# Interface mutations in an antibody Fv against a YolD-like protein

The starting design was an antibody Fv modelled against a mostly β-strand surface of a YolD-like family protein from Paenibacillus.

Target: MTNMLRSQIEYWFNSKTLLTIKILNAKGKEESLHGRIISYEPESNNILFYEDDFKRVDNILLSEILNVETS

Starting design: VH: EVQLVESGGGLVQPGGSLRLSCAASGFSINDVFLHWVRQAPGKGLEWVSAIITIIDITYYADSVKGRFTISRDNSKNTLYLQMNSLRAEDTAVYYCARQKAFRAPGSPNSFVWGQGTLVTVSS VL: DIQMTQSPSSLSASVGDRVTITCQASQDIGYYLNWYQQKPGKAPKLLIYDADNLQTGVPSRFSGSGSGTDFTFTISSLQPEDIATYYCQQYLSLPLTFGQGTKVEIK

Predicted structure:
């Protein structure tokens, strides 16, 4: 199951694709993040996601991802 | 143990220059978010500058843009702040701080601070 | 820029008292808020992260609550070693911004 997501994540990381990632956040609420993947750690299922609008870097576990859209 | 140690502070005249250093140990600066934050005597905390080291993007407060430059030397695991055209209002204790990525839950060290170095800008 | 307004600017309380400090953000910051303790001559020390999470090694008398724009920091039973200035700080976006601080003293 996660192998297809991992392959897609790796592609978006390498291509620097602008994404909208919907996650279930630490407080149990849905949160949408808009940015680009700047680091991918396959062994920990972890990405770093840069949101230019906020000038911030998010740590996202693949298990937190509810949906990803290109935009 | 994660540590940050600032150095390079001192007395300087208005219009002068000074370079601050922040030596990091216990972690690599290559993959973190690093900040300079200052505190004028008897005043609150003011963010100055940041670098996202993995993508080498820098940010500055409006009050220091064009005068201050944040940089790093990966081989020395050290962050720098080059301060030019110094003014009396730049007088402060300067802290460096390491921030892990946002949403790194459960980390007891998500923001780690050095002990600061004093910069005094006075005639 | 996100402005952080902290209240009160100072307070005086007795050992054992419950102390409450509030922080208001100029826009919705979700839960992206830290609370720091700073003693004279020392760097800020992180006490509470993500609005309500206690940092490891911090005594359980410290707590935080709130989300969005309104946040509260509480010391359930003030101790002599809690004399310090306390700051809130948002980290939703750069620039990082801090409340002006609350100086806590013992009567």
């Amino acid at each position: 199951m996660t192998n297809m997501l991992r392959s897609q994540i790796e592609y978006w990381f390498n291509s620097k694709t602008l994404l909208t990632i919907k996650i279930l956040n630490a407080k149990g609420k849905e949160e949408s993040l808009h940015g680009r993947i700047i680091s991918y750690e396959p062994e920990s299922n972890n990405i770093l996601f840069y949101e230019d609008d906020f000038k911030r870097v998010d740590n996202i576990l693949l298990s937190e991802i509810l949906n990803v859209e290109t935009s | 143990e994660v540590q940050l140690v600032e150095s390079g502070g001192g007395l300087v005249q208005p219009g002068g220059s000074l370079r601050l250093s922040c030596a990091a140990s216990g972690f690599s600066i290559n993959d973190v978010f690093l900040h300079w934050v200052r505190q004028a005597p008897g005043k609150g905390l003011e963010w100055v500058s940041a670098i996202i080291t993995i993508i080498d993007i820098t940010y500055y407060a409006d009050s220091v843009k064009g005068r201050f430059t944040i940089s790093r030397d990966n081989s020395k695991n050290t962050l720098y702040l080059q301060m030019n055209s110094l003014r009396a209002e730049d007088t402060a204790v300067y802290y460096c701080a390491r921030q892990k990525a946002f949403r790194a839950p459960g980390s007891p060290n998500s923001f780690v601070w050095g002990q600061g170095t004093l910069v005094t800008v006075s005639s | 820029d996100i402005q952080m307004t902290q209240s009160p600017s100072s307070l005086s309380a007795s050992v054992g008292d419950r102390v409450t400090i509030t922080c208001q953000a100029s826009q919705d910051i979700g839960y992206y808020l830290n609370w720091y303790q700073q003693k004279p001559g020392k760097a800020p020390k992180l006490l509470i992260y993500d609005a309500d999470n206690l940092q490891t090694g911090v005594p359980s008398r410290f707590s935080g609550s709130g989300s969005g724009t309104d946040f509260t920091f509480t010391i359930s039973s003030l101790q002599p070693e809690d004399i310090a200035t306390y700051y809130c700080q948002q980290y939703l976006s750069l620039p990082l911004t801090f409340g002006q601080g609350t100086k806590v003293e013992i009567k």

Binder residues carry the prefix HC (heavy chain) or LC (light chain), and unprefixed residues belong to the target. Numbering is sequential along each chain.

HC F102 paired its backbone with V57 and N59, while HC I52 and HC I55 together covered I38, Y50 and V57. LC L92, LC S93 and LC L94 gathered around F54. LC Y31, LC D50 and LC D52 met the loop residue K27, and both chains contacted R56.

All structures were predicted, and each mutation's effect was inferred from a computed assessment of the interface rather than measured. Each mutant was built from, and compared with, the best design so far, termed the reference.

## 1. HC F102S

HC F102S was predicted to stabilize the complex and was carried forward. The phenylalanine had rested against R56 and made backbone hydrogen bonds with V57 and N59. The serine held no persistent contact in this structure, although neighbouring HC A101 gained packing against D58. A smaller residue may have let the loop settle more easily, but the contacts alone did not explain the gain.

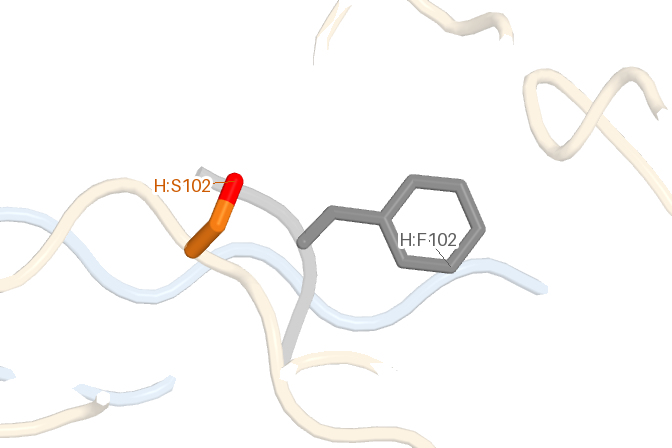
HC F102S, with the old binder superimposed on the new pose, the old side chain gray and the new one orange; target residues, blue in other close-ups, are too distant to be drawn. The close-ups each come from a single predicted structure, whose polar contacts are dashed; the description keeps to bonds found in a majority of the models.

## 2. LC Y31R

With LC Y31R, the modelled interface deteriorated sharply, and the mutation was dropped. The tyrosine had lain against N25 and K27, whereas the arginine could not be placed reliably. Losing the ring and bringing a positive charge near K27 were plausible causes, though the uncertain structure could confirm neither.

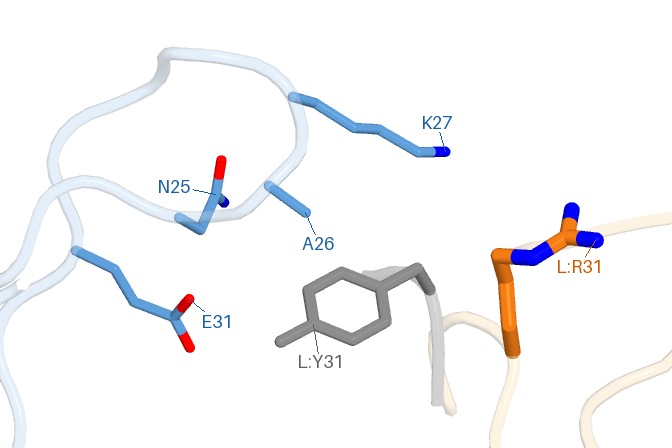
LC Y31R, shown with target N25, A26, K27 and E31.

## 3. HC F33Y and LC L92H

The combination of HC F33Y and LC L92H was computed to be favorable and became the reference. Where HC F33 had leaned on K55, the tyrosine hydrogen-bonded to the backbone of K55 and V57 and lay against R56 and V57. LC H92 preserved the leucine's F54 packing and backbone bond to R56, adding another hydrogen bond to that arginine. HC S102 also met R56, while HC A101 left D58 and N59. Adding polar partners while retaining bulk probably suited this strand, but neither mutation could be credited alone.

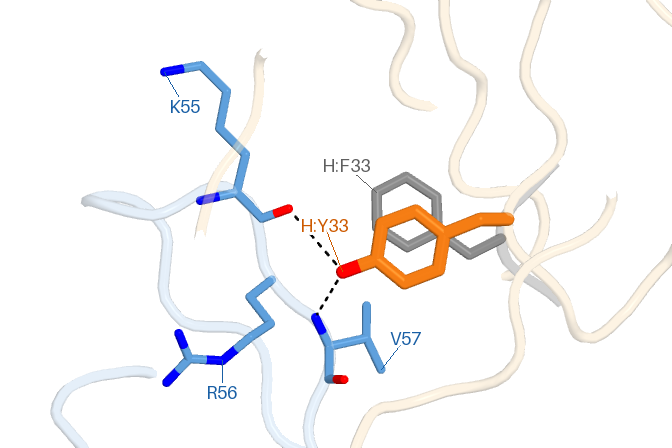
HC F33Y, shown with target K55, R56 and V57.

## 4. LC D50N

LC D50N left predicted stability essentially unchanged and was not retained. Asparagine made the same backbone hydrogen bond to K27 as aspartate, suggesting that the negative charge was dispensable here. New heavy-chain contacts with I23, D58 and N59 brought no net benefit.

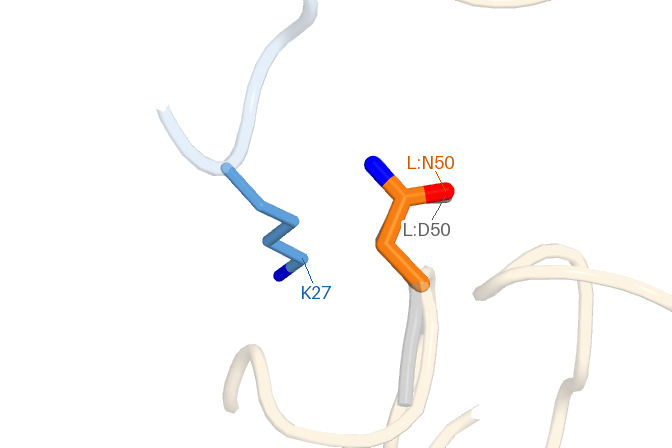
LC D50N beside target K27.

## 5. LC G30N and LC L33F

The modelled interface improved with LC G30N and LC L33F, and both entered the reference. The glycine had lacked a lasting contact, whereas the asparagine hydrogen-bonded to E31, a natural partner for an amide. HC S102 also gained a hydrogen bond to D58. Neither LC L33 nor LC F33 consistently touched the target, so any effect there was presumably indirect. The two contributions were not separated.

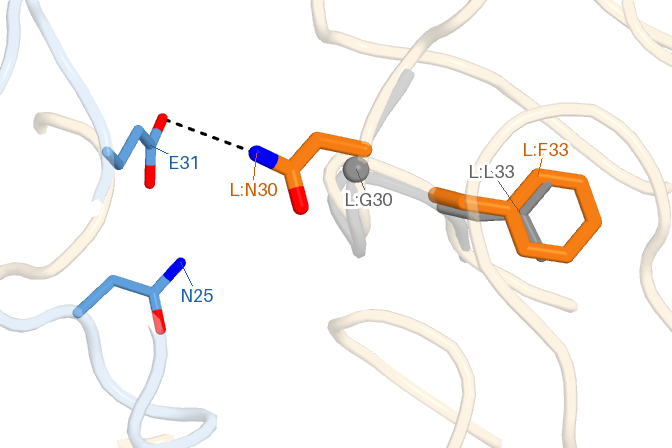
LC G30N and LC L33F, shown with target N25 and E31.

## 6. LC Y31S and LC H92R

The mutant carrying LC Y31S and LC H92R was far less likely to bind, by the model, and was discarded. Serine kept the tyrosine's contact with K27 but lost N25. Arginine still lay against F54 and formed a salt bridge with E51, but it gave up the histidine's backbone bond to R56 and placed a like charge beside that residue. LC Y91 gained a backbone bond to R56, while HC I52 lost Y50 and HC S102 lost its D58 bond. Reduced packing and charge repulsion could both have contributed.

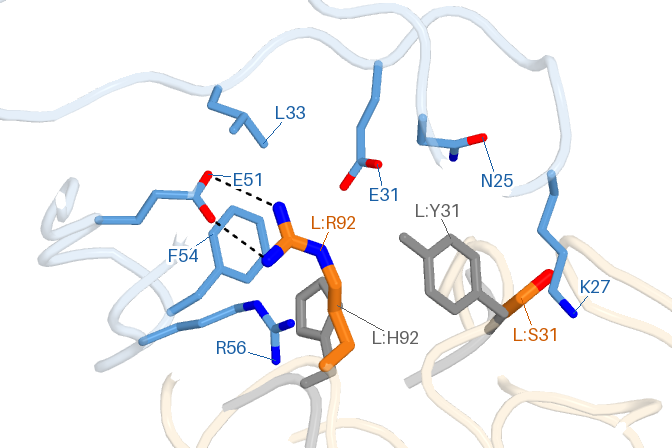
LC H92R and LC Y31S, with target residues including N25, K27, E51, F54 and R56.

## 7. HC K100L and LC S93A

Together, HC K100L and LC S93A were computed to be neutral, and the reference stood. Neither HC K100 nor its leucine replacement engaged the target persistently, and the alanine rested against F54 as the serine had.

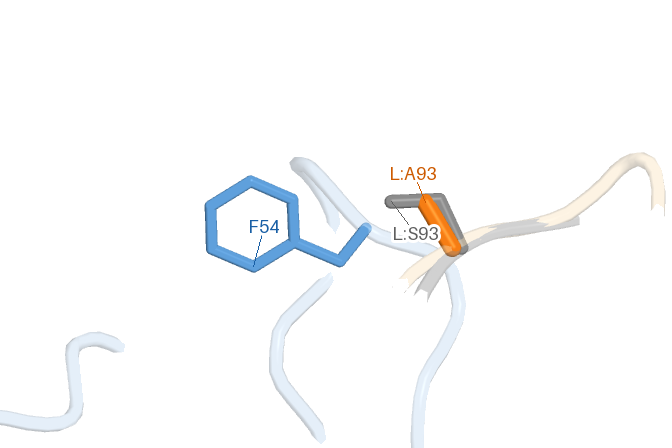
LC S93A from the double mutant, beside target F54.

## 8. LC S93A

On its own, LC S93A made no appreciable difference to the modelled interface and was not kept. Packing against F54 survived, implying that it did not need the serine hydroxyl. Comparison with the preceding mutant suggested that HC K100L also had little effect.

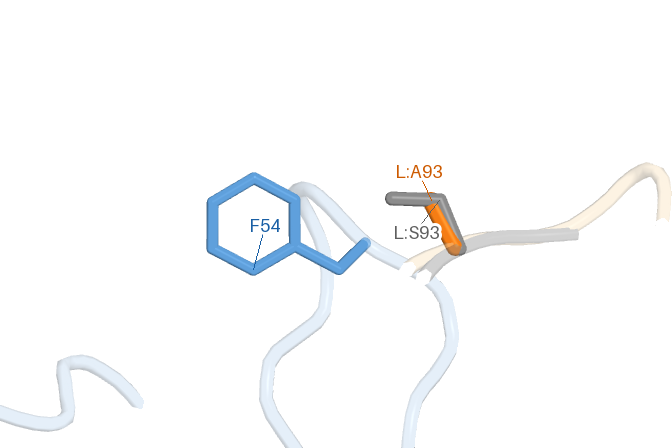
LC S93A as a single mutation, beside target F54.

## 9. HC I54L and LC Y32D

Pairing HC I54L with LC Y32D was predicted to destabilize the complex, so neither was adopted. HC I54 had only grazed I38 and L48, and the leucine settled against I38. LC Y32 had hydrogen-bonded to E31 and lain along R56, roles that the aspartate exchanged for a salt bridge with R56. HC R103 paired with E31 but approached the like-charged R56, LC H92 gained a bond to R56, and HC S102 lost its D58 bond. The new ion pairs may not have compensated for the tyrosine, although a cost from the leucine remained possible.

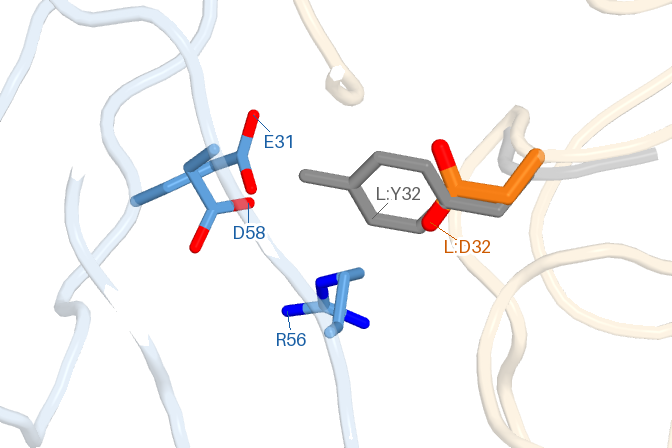
LC Y32D, shown with target E31, R56 and D58.

## 10. HC R103G and LC N30G

With HC R103G and the reversion LC N30G, the design was about as likely to bind, by the model, and the reference was retained. The arginine had bonded to the N59 backbone and formed a salt bridge with E64, whereas glycine merely brushed N59. The reversion removed a hydrogen bond to E31, and LC Y31 gained contact with A26. These polar bonds may have been worth little, as is common where water competes for them.

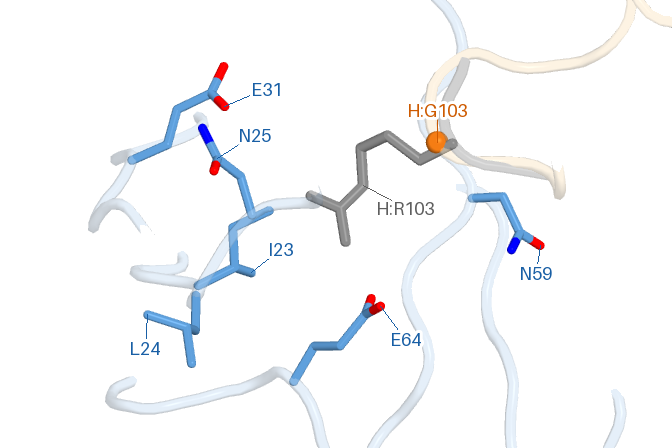
HC R103G, with target residues including N25, E31, N59 and E64.

## 11. HC Y33I and LC H92L

The modelled interface held level with HC Y33I and LC H92L, which were not carried forward. Isoleucine retained V57 packing but lost the tyrosine's hydrogen bonds and R56 contact. Leucine matched the histidine at F54 and R56. HC S102 traded its D58 bond for packing, and HC R103 came against N25 and A26. These adjustments may have offset the losses.

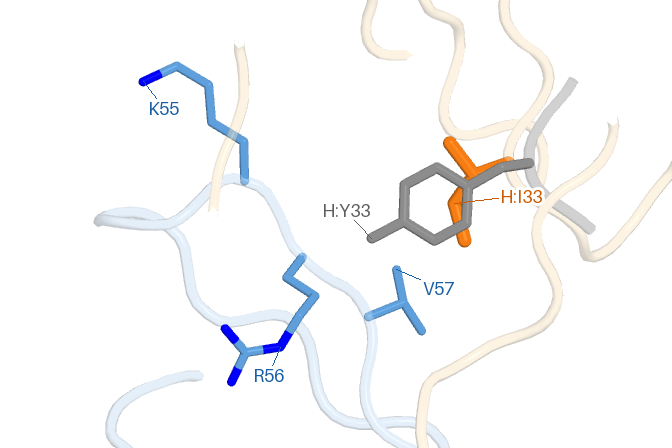
HC Y33I, shown with target K55, R56 and V57.

## 12. HC I55F and LC S93T

HC I55F with LC S93T was predicted neither to stabilize nor to destabilize the complex, leaving the reference in place. Phenylalanine covered I38 and Y50 as isoleucine had, and threonine maintained the serine's contact with F54. Both sites appeared to tolerate added bulk.

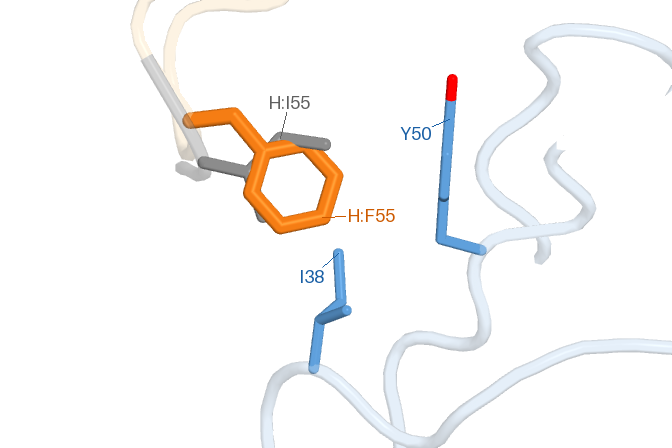
HC I55F beside target I38 and Y50.

## 13. HC S102N and LC D52Y

The pair HC S102N and LC D52Y was computed to be strongly unfavorable and was set aside. In the reference, HC S102 made backbone bonds with V57 and N59 and a hydrogen bond to D58. Asparagine kept the backbone pairing and touched R56, but lost D58. Tyrosine replaced the salt bridge between LC D52 and K27 with simple packing, and LC D50 also lost its bond to K27. Gains between HC R103 and E31, and between LC H92 and R56, did not compensate. Poorer anchoring of K27 was a plausible cause, but the heavy-chain mutation could not be excluded.

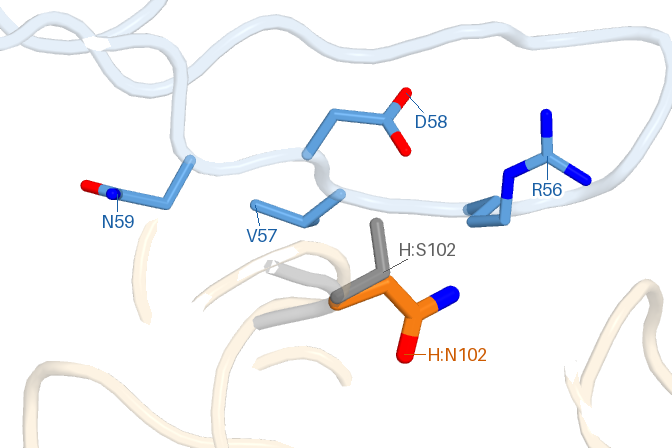
HC S102N, shown with target R56, V57, D58 and N59.

## 14. HC Y33F and LC Y31E

The modelled interface deteriorated with HC Y33F and LC Y31E, and the reference remained. Without the hydroxyl, HC F33 kept only the V57 packing. The glutamate still touched K27 and formed a salt bridge with K29, but lost N25. Elsewhere, HC R103 paired with E31 and HC P105 reached L61. The result fitted a preference for the ring of LC Y31, though the lost heavy-chain hydrogen bonds may also have mattered.

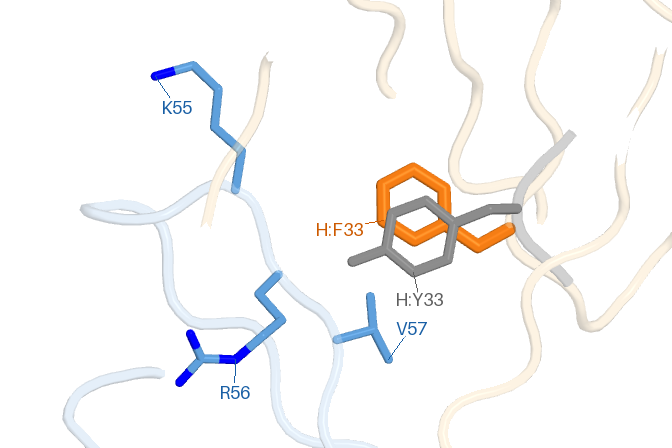
HC Y33F, shown with target K55, R56 and V57.

## 15. HC I52N and HC A101S

Predicted stability scarcely moved with HC I52N and HC A101S, and neither was kept. The isoleucine had pressed against Y50 and V57, whereas asparagine only skimmed them and I38. Serine exchanged the alanine's V57 packing for a backbone hydrogen bond to N59. HC Y33 lost its R56 contact and V57 bond, while LC Y31 gained A26. The contacts did not clearly explain why these losses were tolerated.

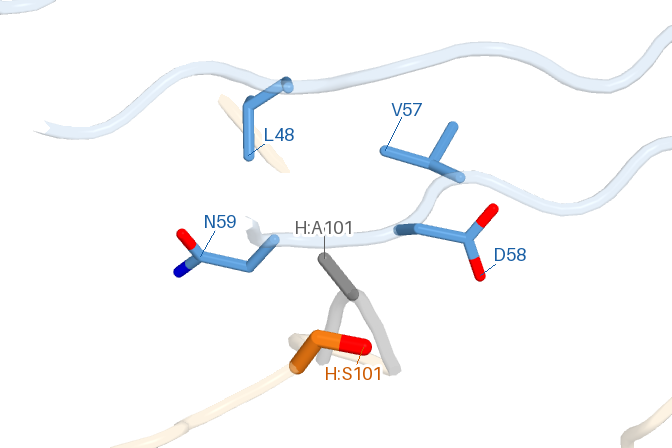
HC A101S, shown with target L48, V57, D58 and N59.

## The final design and the target's preferences

The best design was mutant 5, which carried HC F33Y, HC F102S, LC G30N, LC L33F and LC L92H. By the model, it was far more likely to bind than the starting design, and its interface was predicted with confidence.

Final design: VH: EVQLVESGGGLVQPGGSLRLSCAASGFSINDVYLHWVRQAPGKGLEWVSAIITIIDITYYADSVKGRFTISRDNSKNTLYLQMNSLRAEDTAVYYCARQKASRAPGSPNSFVWGQGTLVTVSS VL: DIQMTQSPSSLSASVGDRVTITCQASQDINYYFNWYQQKPGKAPKLLIYDADNLQTGVPSRFSGSGSGTDFTFTISSLQPEDIATYYCQQYHSLPLTFGQGTKVEIK

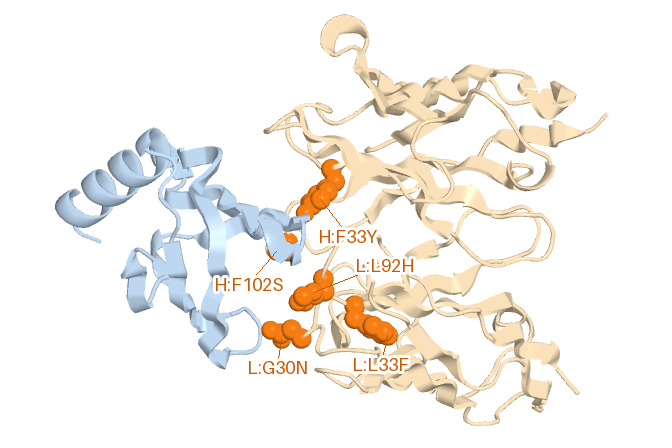
The whole final complex, with the target pale blue, the binder pale orange and side chains that differ from the start as orange spheres.

The predictions favored a binder that gripped both the segment from F54 to N59 and the region around K27. Along that segment, small, polar HC S102 was preferred to phenylalanine, the only gain traced to a single mutation. HC Y33 and LC H92 were favored jointly, although isoleucine and leucine, respectively, did about as well. Near K27 and E31, the favored set comprised aromatic LC Y31 and LC Y32 and acidic LC D52, with evidence for the last two coming only from double mutants. LC N30 and LC F33 helped as a pair.

The predictions tolerated varied small side chains at LC 93, an amide at LC 50 and, in a double mutant, a larger hydrophobe at HC 55. They disfavored designs that replaced LC Y31, gave up the K27 salt bridge or put arginine at LC 92 beside R56. No mutant that gained a salt bridge while losing an interfacial tyrosine was computed to be favorable.